Student: A helical tyrosine stands out in this site, with a cluster of the binder's CDR2 side chains resting against it. The target is the ribonuclease P/MRP protein subunit POP5 from Taphrinales, and the binder is a nanobody.

Target sequence: MVRLKNRYILFEVLHPSTEVLSISQRQLVDMLRDEVALNFGKHGSGLLASSLHLKYYSSMTGRGILQADRAHYRLAWAALTYLKLPGQHRVSNEAIGPVIKVLGISGTIRKAEERLISVDQHQLFIQG

Starting nanobody: EVQLVESGGGLVQAGGSLRLSCVASGIIISLNNLAWYRQPPGNERDWVATIIRDMPFYADSVKGRFTVSRDNAKNTLYLQMNSLEPEDTATYYCWDRDNRIWGQGTLVTVSS

This is the structural model for those sequences.
């Protein structure tokens, strides 16, 4: 039996306007790894080096699933939450531009996928 | 015009405690991602602790012994260091991730 345990972070990129901010999966992963290094140094980068994976990301919906190991997923969660996206800036103490919202954290990829489907279906229902 | 000034370093015996301060100017400490790093003699700077809003994060080597905190009224970041070991001997630096600015450092020496 494999003893590795992971956490799956469901997130959404929220835009302040109707403009679509296109960020590729590779760009997002690169920015996430940089953010880890900026907040937690080489030590933090090393803790996530082999476990941090973007399992799913759609540039059309802005929703994704980030994997990290159970022991260090809080570092990945923090990096994702406070990531500075292109076009984002701060006026006073408020972020202006696109931001990331964590929607949930689960222990299995299947539960993260189920929640993603639920969120997508809810959005389609609301927009009519 | 962002400045970080560390203080509180000194000589302490193993098992002892010490509290470092980092007084910030040019930023609002509660809005920035702030960290403590340390540079042991002859080595590179190593990450020690980070505070993001109210969420503290620690390197494995200091977890349970060190506590990062801040006092928003004094615009000051703190590092409470307990159960100090000789391996904790280093120059300790305050880091502001958002402005990418270091303080000048404060030396901590832990004697056996």
């Amino acid at each position: 039996m494999v003893r590795l345990k992971n956490r799956y972070i469901l997130f959404e990129v929220l835009h302040p306007s109707t403009e679509v901010l296109s960020i590729s999966q590779r760009q997002l992963v690169d920015m996430l790894r940089d953010e880890v290094a900026l907040n937690f140094g080489k030590h933090g980068s090393g803790l996530l080096a082999s476990s941090l994976h973007l399992k799913y990301y759609s540039s059309m919906t802005g929703r994704g699933i980030l994997q990290a190991d159970r022991a260090h997923y809080r570092l990945a969660w923090a990096a994702l939450t406070y990531l500075k996206l292109p076009g984002q800036h701060r006026v006073s103490n408020e972020a202006i531009g696109p931001v990331i919202k964590v929607l949930g954290i689960s222990g299995t990829i299947r539960k993260a996928e189920e929640r993603l489907i639920s969120v997508d279906q809810h959005q389609l229902f609301i927009q009519g | 015009e962002v400045q970080l000034v560390e203080s509180g370093g000194g000589l302490v015996q193993a098992g002892g405690s010490l509290r470092l301060s980092c007084v910030a100017s040019g930023i609002i400490i509660s809005l920035n991602n702030l960290a403590w790093y340390r540079q042991p003699p002859g080595n590179e700077r190593d990450w020690v602790a980070t505070i993001i809003r109210d969420m503290p994060f620690y390197a494995d080597s200091v977890k349970g012994r060190f506590t990062v905190s801040r006092d928003n009224a004094k615009n000051t970041l703190y590092l409470q260091m307990n159960s100090l070991e000789p391996e904790d001997t280093a120059t300790y630096y305050c880091w502001d991730r958002d402005n990418r600015i270091w303080g000048q450092g404060t030396l901590v020496t832990v004697s056996s």

How does the pair fit together?

Tutor: The tyrosine is target Y82. The nanobody's CDR2 also reaches a largely nonpolar patch formed by target F40, L75, A78 and R74, while its framework and CDR3 meet the target stretch from E35 to H43. Numbering is sequential along each chain, with no antibody scheme. Every structure and binding verdict here is computed, and none is measured.

Student: The first step is P56Q in CDR2. The proline only grazes target R74. What happens?

Tutor: The variant scores above the start and becomes the current lead. Q56 is just as peripheral to R74, so the contacts don't explain the gain.

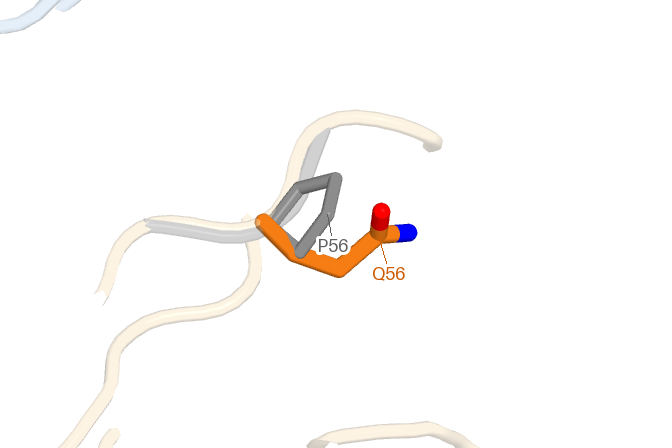
P56Q, with no target residue near enough to draw; close-ups show the old side chain in gray, the new one in orange and target residues in blue. Only one of the repeated predictions is pictured each time, with dashes for its possible hydrogen bonds; a bond that most other predictions lack is treated as absent in the text.

Student: Next door is F57G. That phenylalanine lies against target F40, R74, L75 and A78.

Tutor: The mutation is predicted to weaken binding greatly, and no reliable complex emerges. Glycine has no side chain, so it probably leaves the nonpolar patch uncovered and may loosen the loop too.

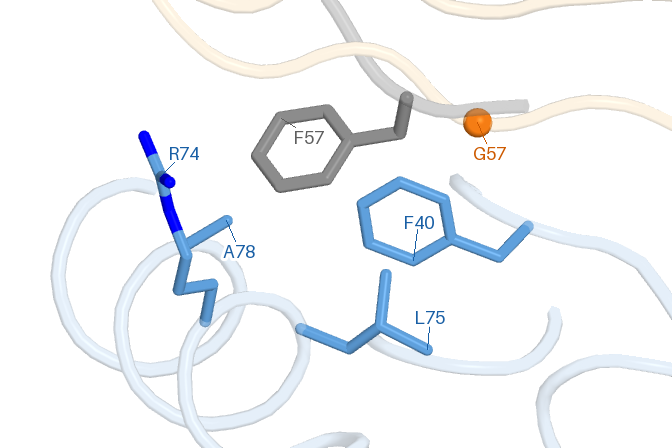
F57G beside target F40, R74, L75 and A78.

Student: What about L31Y/R53I/W95V? In the current lead, L31 touches target N93, R53 rests on Y82, and W95 hydrogen-bonds to the backbone of L38.

Tutor: That design is far less likely to bind, by the model, which cannot place it with confidence. Valine cannot donate tryptophan's side-chain hydrogen bond, but all three CDRs change at once, so no single mutation can be blamed.

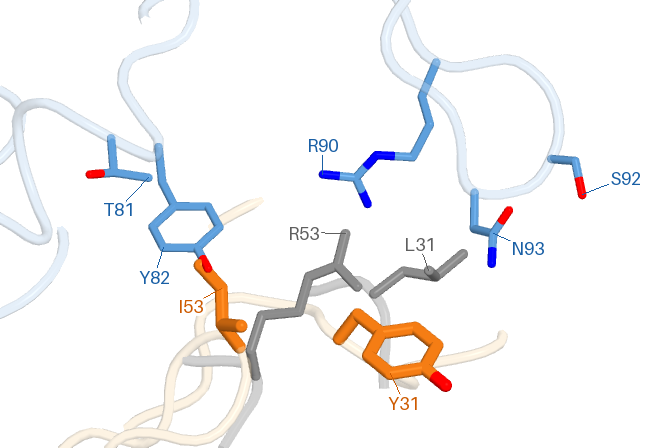
R53I and L31Y laid onto the earlier design's pose, near target T81, Y82, R90, S92 and N93.

Student: F57Y adds a hydroxyl to the ring that sits on target F40, R74, L75 and A78. How does it fare?

Tutor: It scores far below the current lead, with no dependable pose. The likely reading is that the patch has little room for the extra oxygen, or no hydrogen-bond partner to repay burying it.

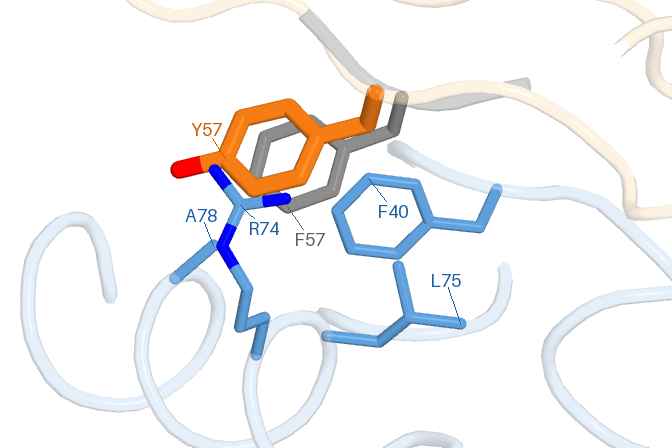
F57Y with target F40, R74, L75 and A78.

Student: Then comes L31V/R53V/D98Y. L31 and R53 touch target N93 and Y82 as before, and D98 in CDR3 forms a salt bridge with target R90.

Tutor: This one is much inferior by the score, and its docking is unresolved. Tyrosine removes the charge that pairs with R90, and both valines have shorter reach than the residues they replace. Any of these could contribute.

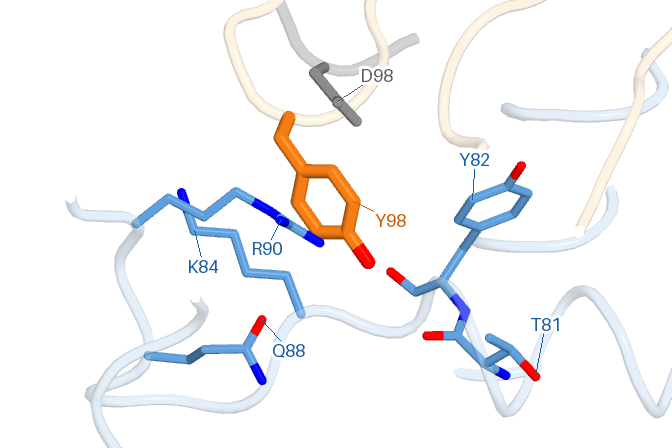
D98Y near target T81, Y82, K84, Q88 and R90.

Student: And N33D in CDR1? The asparagine hydrogen-bonds to target N39.

Tutor: Predicted binding weakens sharply, leaving no trustworthy pose. Aspartate has nearly the same shape, which points to its charge. A carboxylate may be costly to bury here, especially with the acidic target E35 nearby.

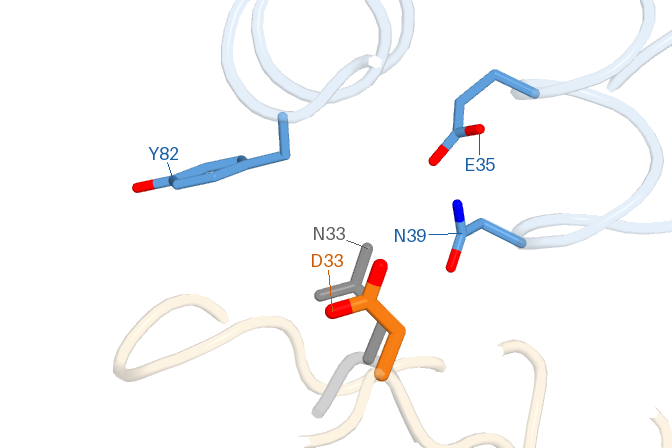
N33D near target E35, N39 and Y82.

Student: In CDR3, R97 makes a salt bridge with target E35 and leans on L38 and N39. What does R97Y do?

Tutor: By the model, it makes the nanobody much less likely to bind, and no clear binding mode remains. Arginine offers a flexible stem for packing and a positive tip for E35. A rigid, neutral ring presumably cannot do both jobs.

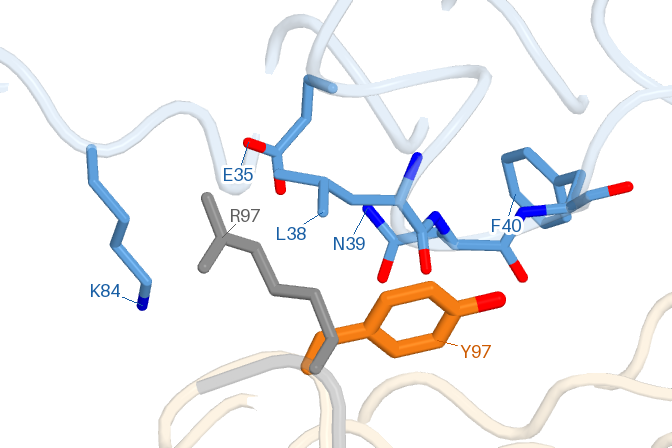
R97Y laid onto the earlier design's pose, with target E35, L38, N39, F40 and K84.

Student: T50L/I52L/M55R is all within CDR2. T50 hydrogen-bonds to the backbone of target N39 and touches F40, while I52 and M55 lie against Y82.

Tutor: The combination scores well below the current lead and yields no convincing complex. It removes a hydroxyl, moves a branch point and puts a positive charge near target R74. Their separate effects cannot be untangled.

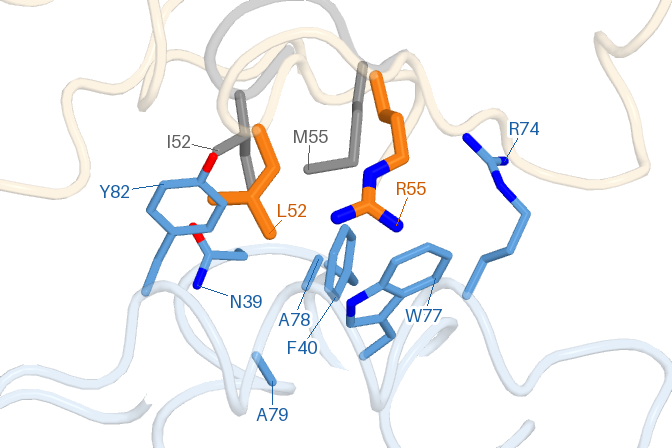
M55R and I52L laid onto the earlier design's pose, near target N39, F40, R74, W77, A78 and Y82.

Student: What of N32L, where the CDR1 asparagine only brushes target R90?

Tutor: It is far inferior by the score, with no settled pose. So faint a contact doesn't account for that. The asparagine may help shape CDR1, but that is a guess.

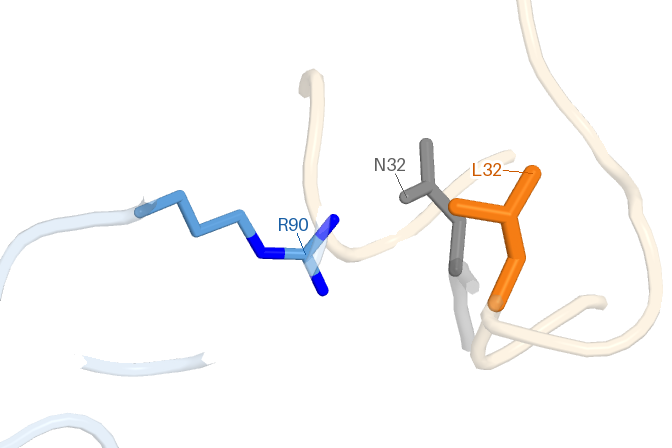
N32L beside target R90.

Student: The next step is A59R. The alanine, at the end of CDR2, scarcely reaches target H43.

Tutor: This mutation is predicted to strengthen binding, so the current lead now carries P56Q/A59R. R59 packs against H43, and elsewhere binder R53 gains a hydrogen bond to target Y82. The long side chain probably spans a gap that alanine leaves open.

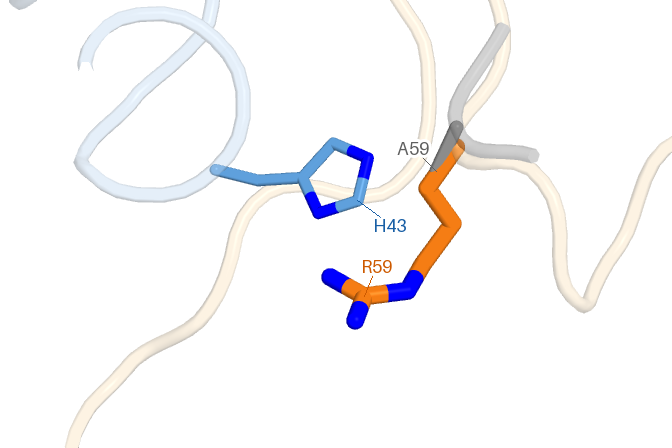
A59R beside target H43.

Student: Now N33P/R53M/F57L. N33 hydrogen-bonds to target N39, R53 both bonds to and rests on Y82, and F57 covers F40, R74, L75 and A78.

Tutor: The triple is superior by the score, and all three mutations join the current lead. P33 packs against target Y82, M53 spreads across W77, A78, T81 and Y82, and L57 keeps F40, R74 and L75. Framework D46 now touches target K42 and hydrogen-bonds to the backbones of K42 and H43, while binder T50 and W95 lose their bonds to the target backbone.

Broader nonpolar packing along the Y82 helix plausibly outweighs the lost polar contacts, though the credit belongs to the set. It does show that position 33 can do without its bond to N39, and that 57 need not be aromatic in this setting.

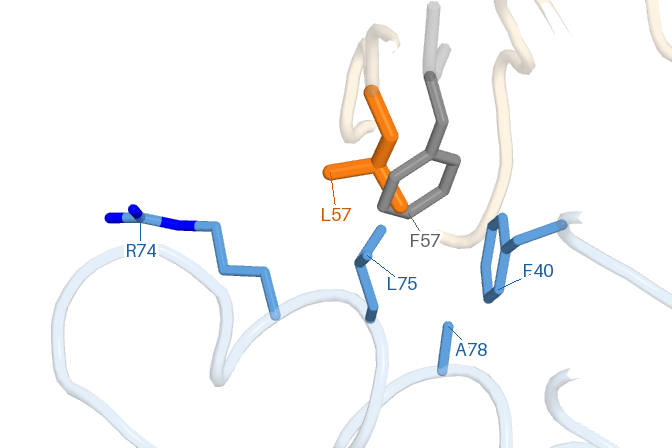
F57L with target F40, R74, L75 and A78.

Student: From there, what about M55G/L57V/R59S? M55 now lies on target R74 and W77, L57 on F40, R74 and L75, and R59 packs against H43 with a hydrogen bond.

Tutor: The variant is much less likely to bind, by the model, and has no credible pose. Every one of these side chains gets shorter, so CDR2 probably loses too much contact surface, though each mutation's share is unknown.

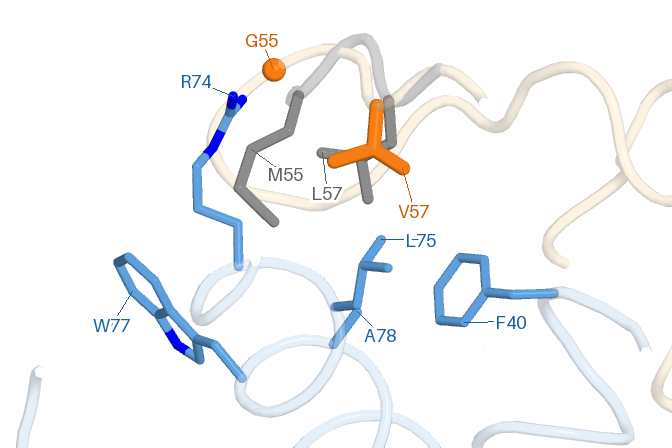
L57V and M55G near target F40, R74, L75, W77 and A78.

Student: R59K keeps the positive charge on the residue that packs against and bonds to target H43. What is the verdict?

Tutor: It scores far below the current lead. K59 still touches H43 but makes no hydrogen bond, and binder D46 loses its backbone bonds to K42 and H43. New contacts, from binder M55 to target A78 and from binder D98 to target R90, do not compensate. Charge alone seems insufficient, and arginine's flat, multi-donor tip may help organize this corner.

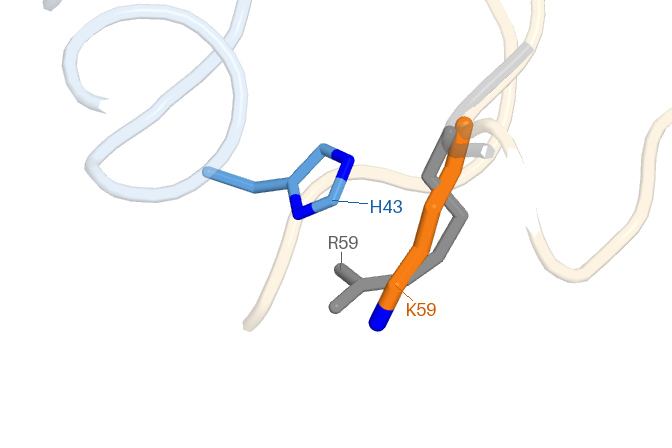
R59K beside target H43.

Student: And R97W? In the current lead, R97 pairs with target E35, hydrogen-bonds to N39 and packs against N39 and Y82.

Tutor: A large weakening of binding is predicted, with no firm placement of the nanobody. As with tyrosine, a bulky neutral ring gives up the salt bridge, which suggests this position needs arginine's charge, its flexibility or both.

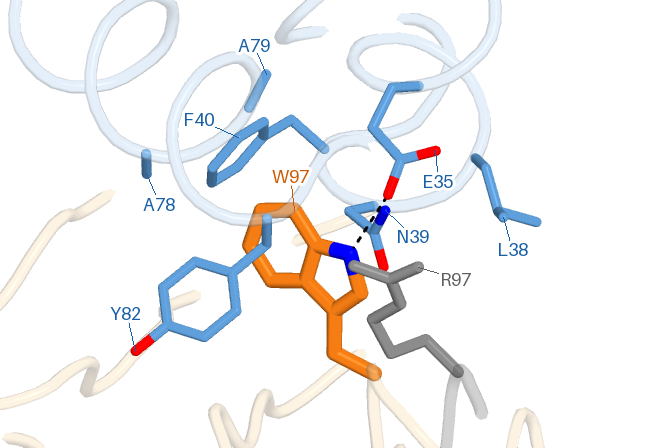
R97W near target E35, L38, N39, F40, A78 and Y82.

Student: How does R59N fare, with an amide replacing the arginine that bonds to and rests on target H43?

Tutor: It is inferior by the score, though less so than the lysine variant. N59 keeps both the hydrogen bond and the packing with H43, which may soften the loss. Yet binder D46 loses its bond to the K42 backbone and its packing on K42 and H43. Both single replacements of R59 disturb D46, so the arginine may also support that residue.

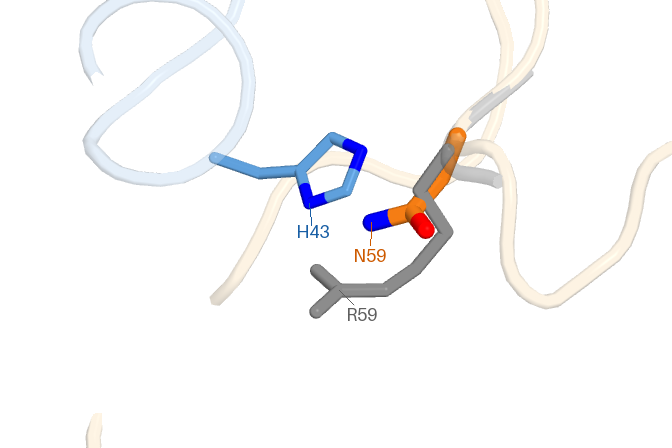
R59N beside target H43.

Student: Then L57N, at the leucine touching target F40, R74 and L75?

Tutor: The model finds it far less likely to bind and offers no reliable pose. Asparagine is close to leucine in size, so polarity is the probable cause. That fits the earlier mutations here: the patch seems to want a sizeable side chain made only of hydrocarbon.

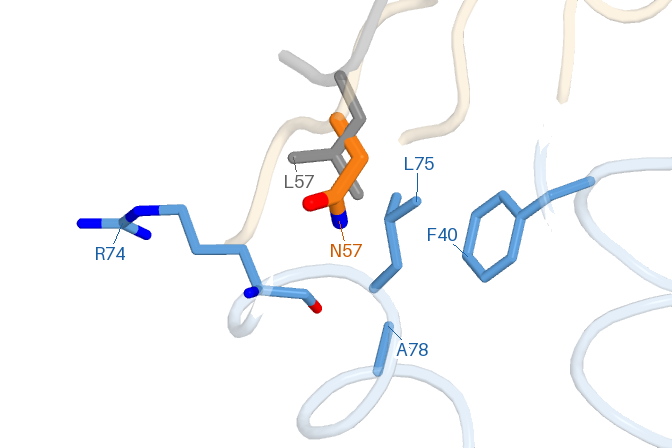
L57N with target F40, R74, L75 and A78.

Student: What happens with M55Y? The methionine lies along target R74 and W77.

Tutor: This design scores far below the current lead. Y55 holds no consistent contact with the target, and its neighbours suffer too: binder I52 leaves A78, and binder M53 leaves W77. A stiff ring probably cannot follow the helix surface as a flexible methionine does.

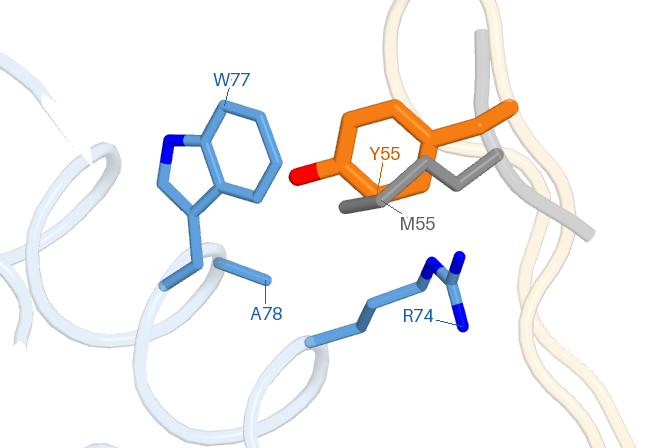
M55Y near target R74, W77 and A78.

Student: And T50N? The threonine by now only skims target N39 and F40.

Tutor: It scores about level with the current lead, which stays unchanged. N50 is equally marginal. Binder I52 picks up target F40 and binder W95 regains its bond to the L38 backbone, without a net benefit. This lightly engaged position appears to accept either small polar residue.

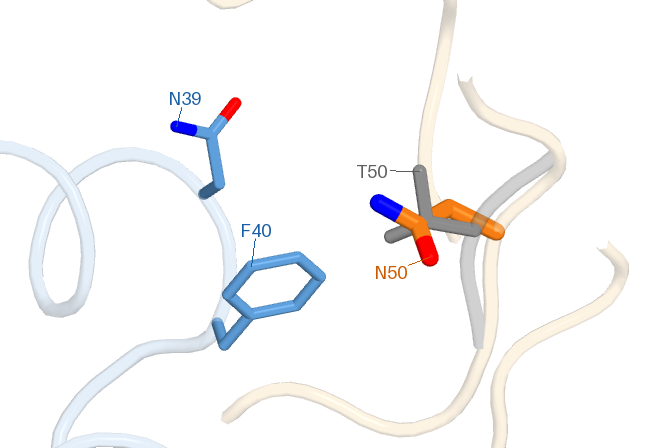
T50N beside target N39 and F40.

Student: So which design is best overall?

Tutor: The one carrying N33P/R53M/P56Q/F57L/A59R. It scores far above the start, although its predicted interface is only moderately confident.

Final nanobody: EVQLVESGGGLVQAGGSLRLSCVASGIIISLNPLAWYRQPPGNERDWVATIIMDMQLYRDSVKGRFTVSRDNAKNTLYLQMNSLEPEDTATYYCWDRDNRIWGQGTLVTVSS

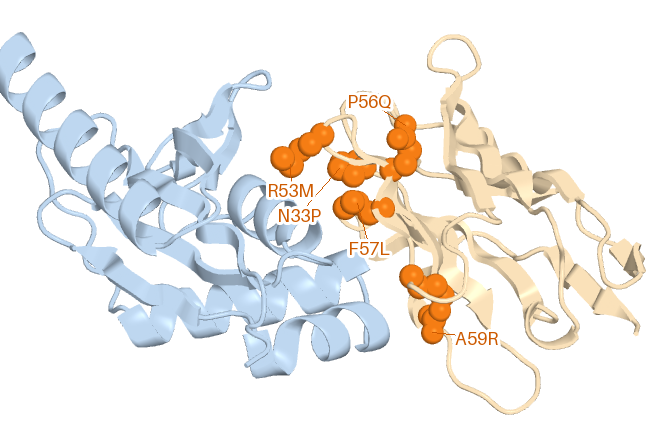
The whole final complex, with the target in pale blue, the binder in pale orange and side chains that differ from the start as orange spheres.

Student: What does this target want from a binder?

Tutor: The predictions favor nonpolar cover over the helix running from target R74 to Y82 and over neighbouring F40. Binder L57 sits on F40, R74 and L75, flexible M53 and M55 follow the helix, and P33 and I52 meet Y82. Because P33, M53 and L57 arrive together, their individual value is uncertain.

Around that core, they favor arginine at binder 97 for target E35 and N39, and at binder 59 for target H43. The framework contributes as well, with W47 on target F40, H43 and L75, E44 paired with K42, and Y37, D46 and D60 bonding to the G41 to H43 stretch, though no step tests these residues.

The changes to avoid, by the model, are glycine or a polar group at binder 57, aromatic rings at 97, tyrosine at 55, aspartate at 33, leucine at 32, and lysine or asparagine in place of R59.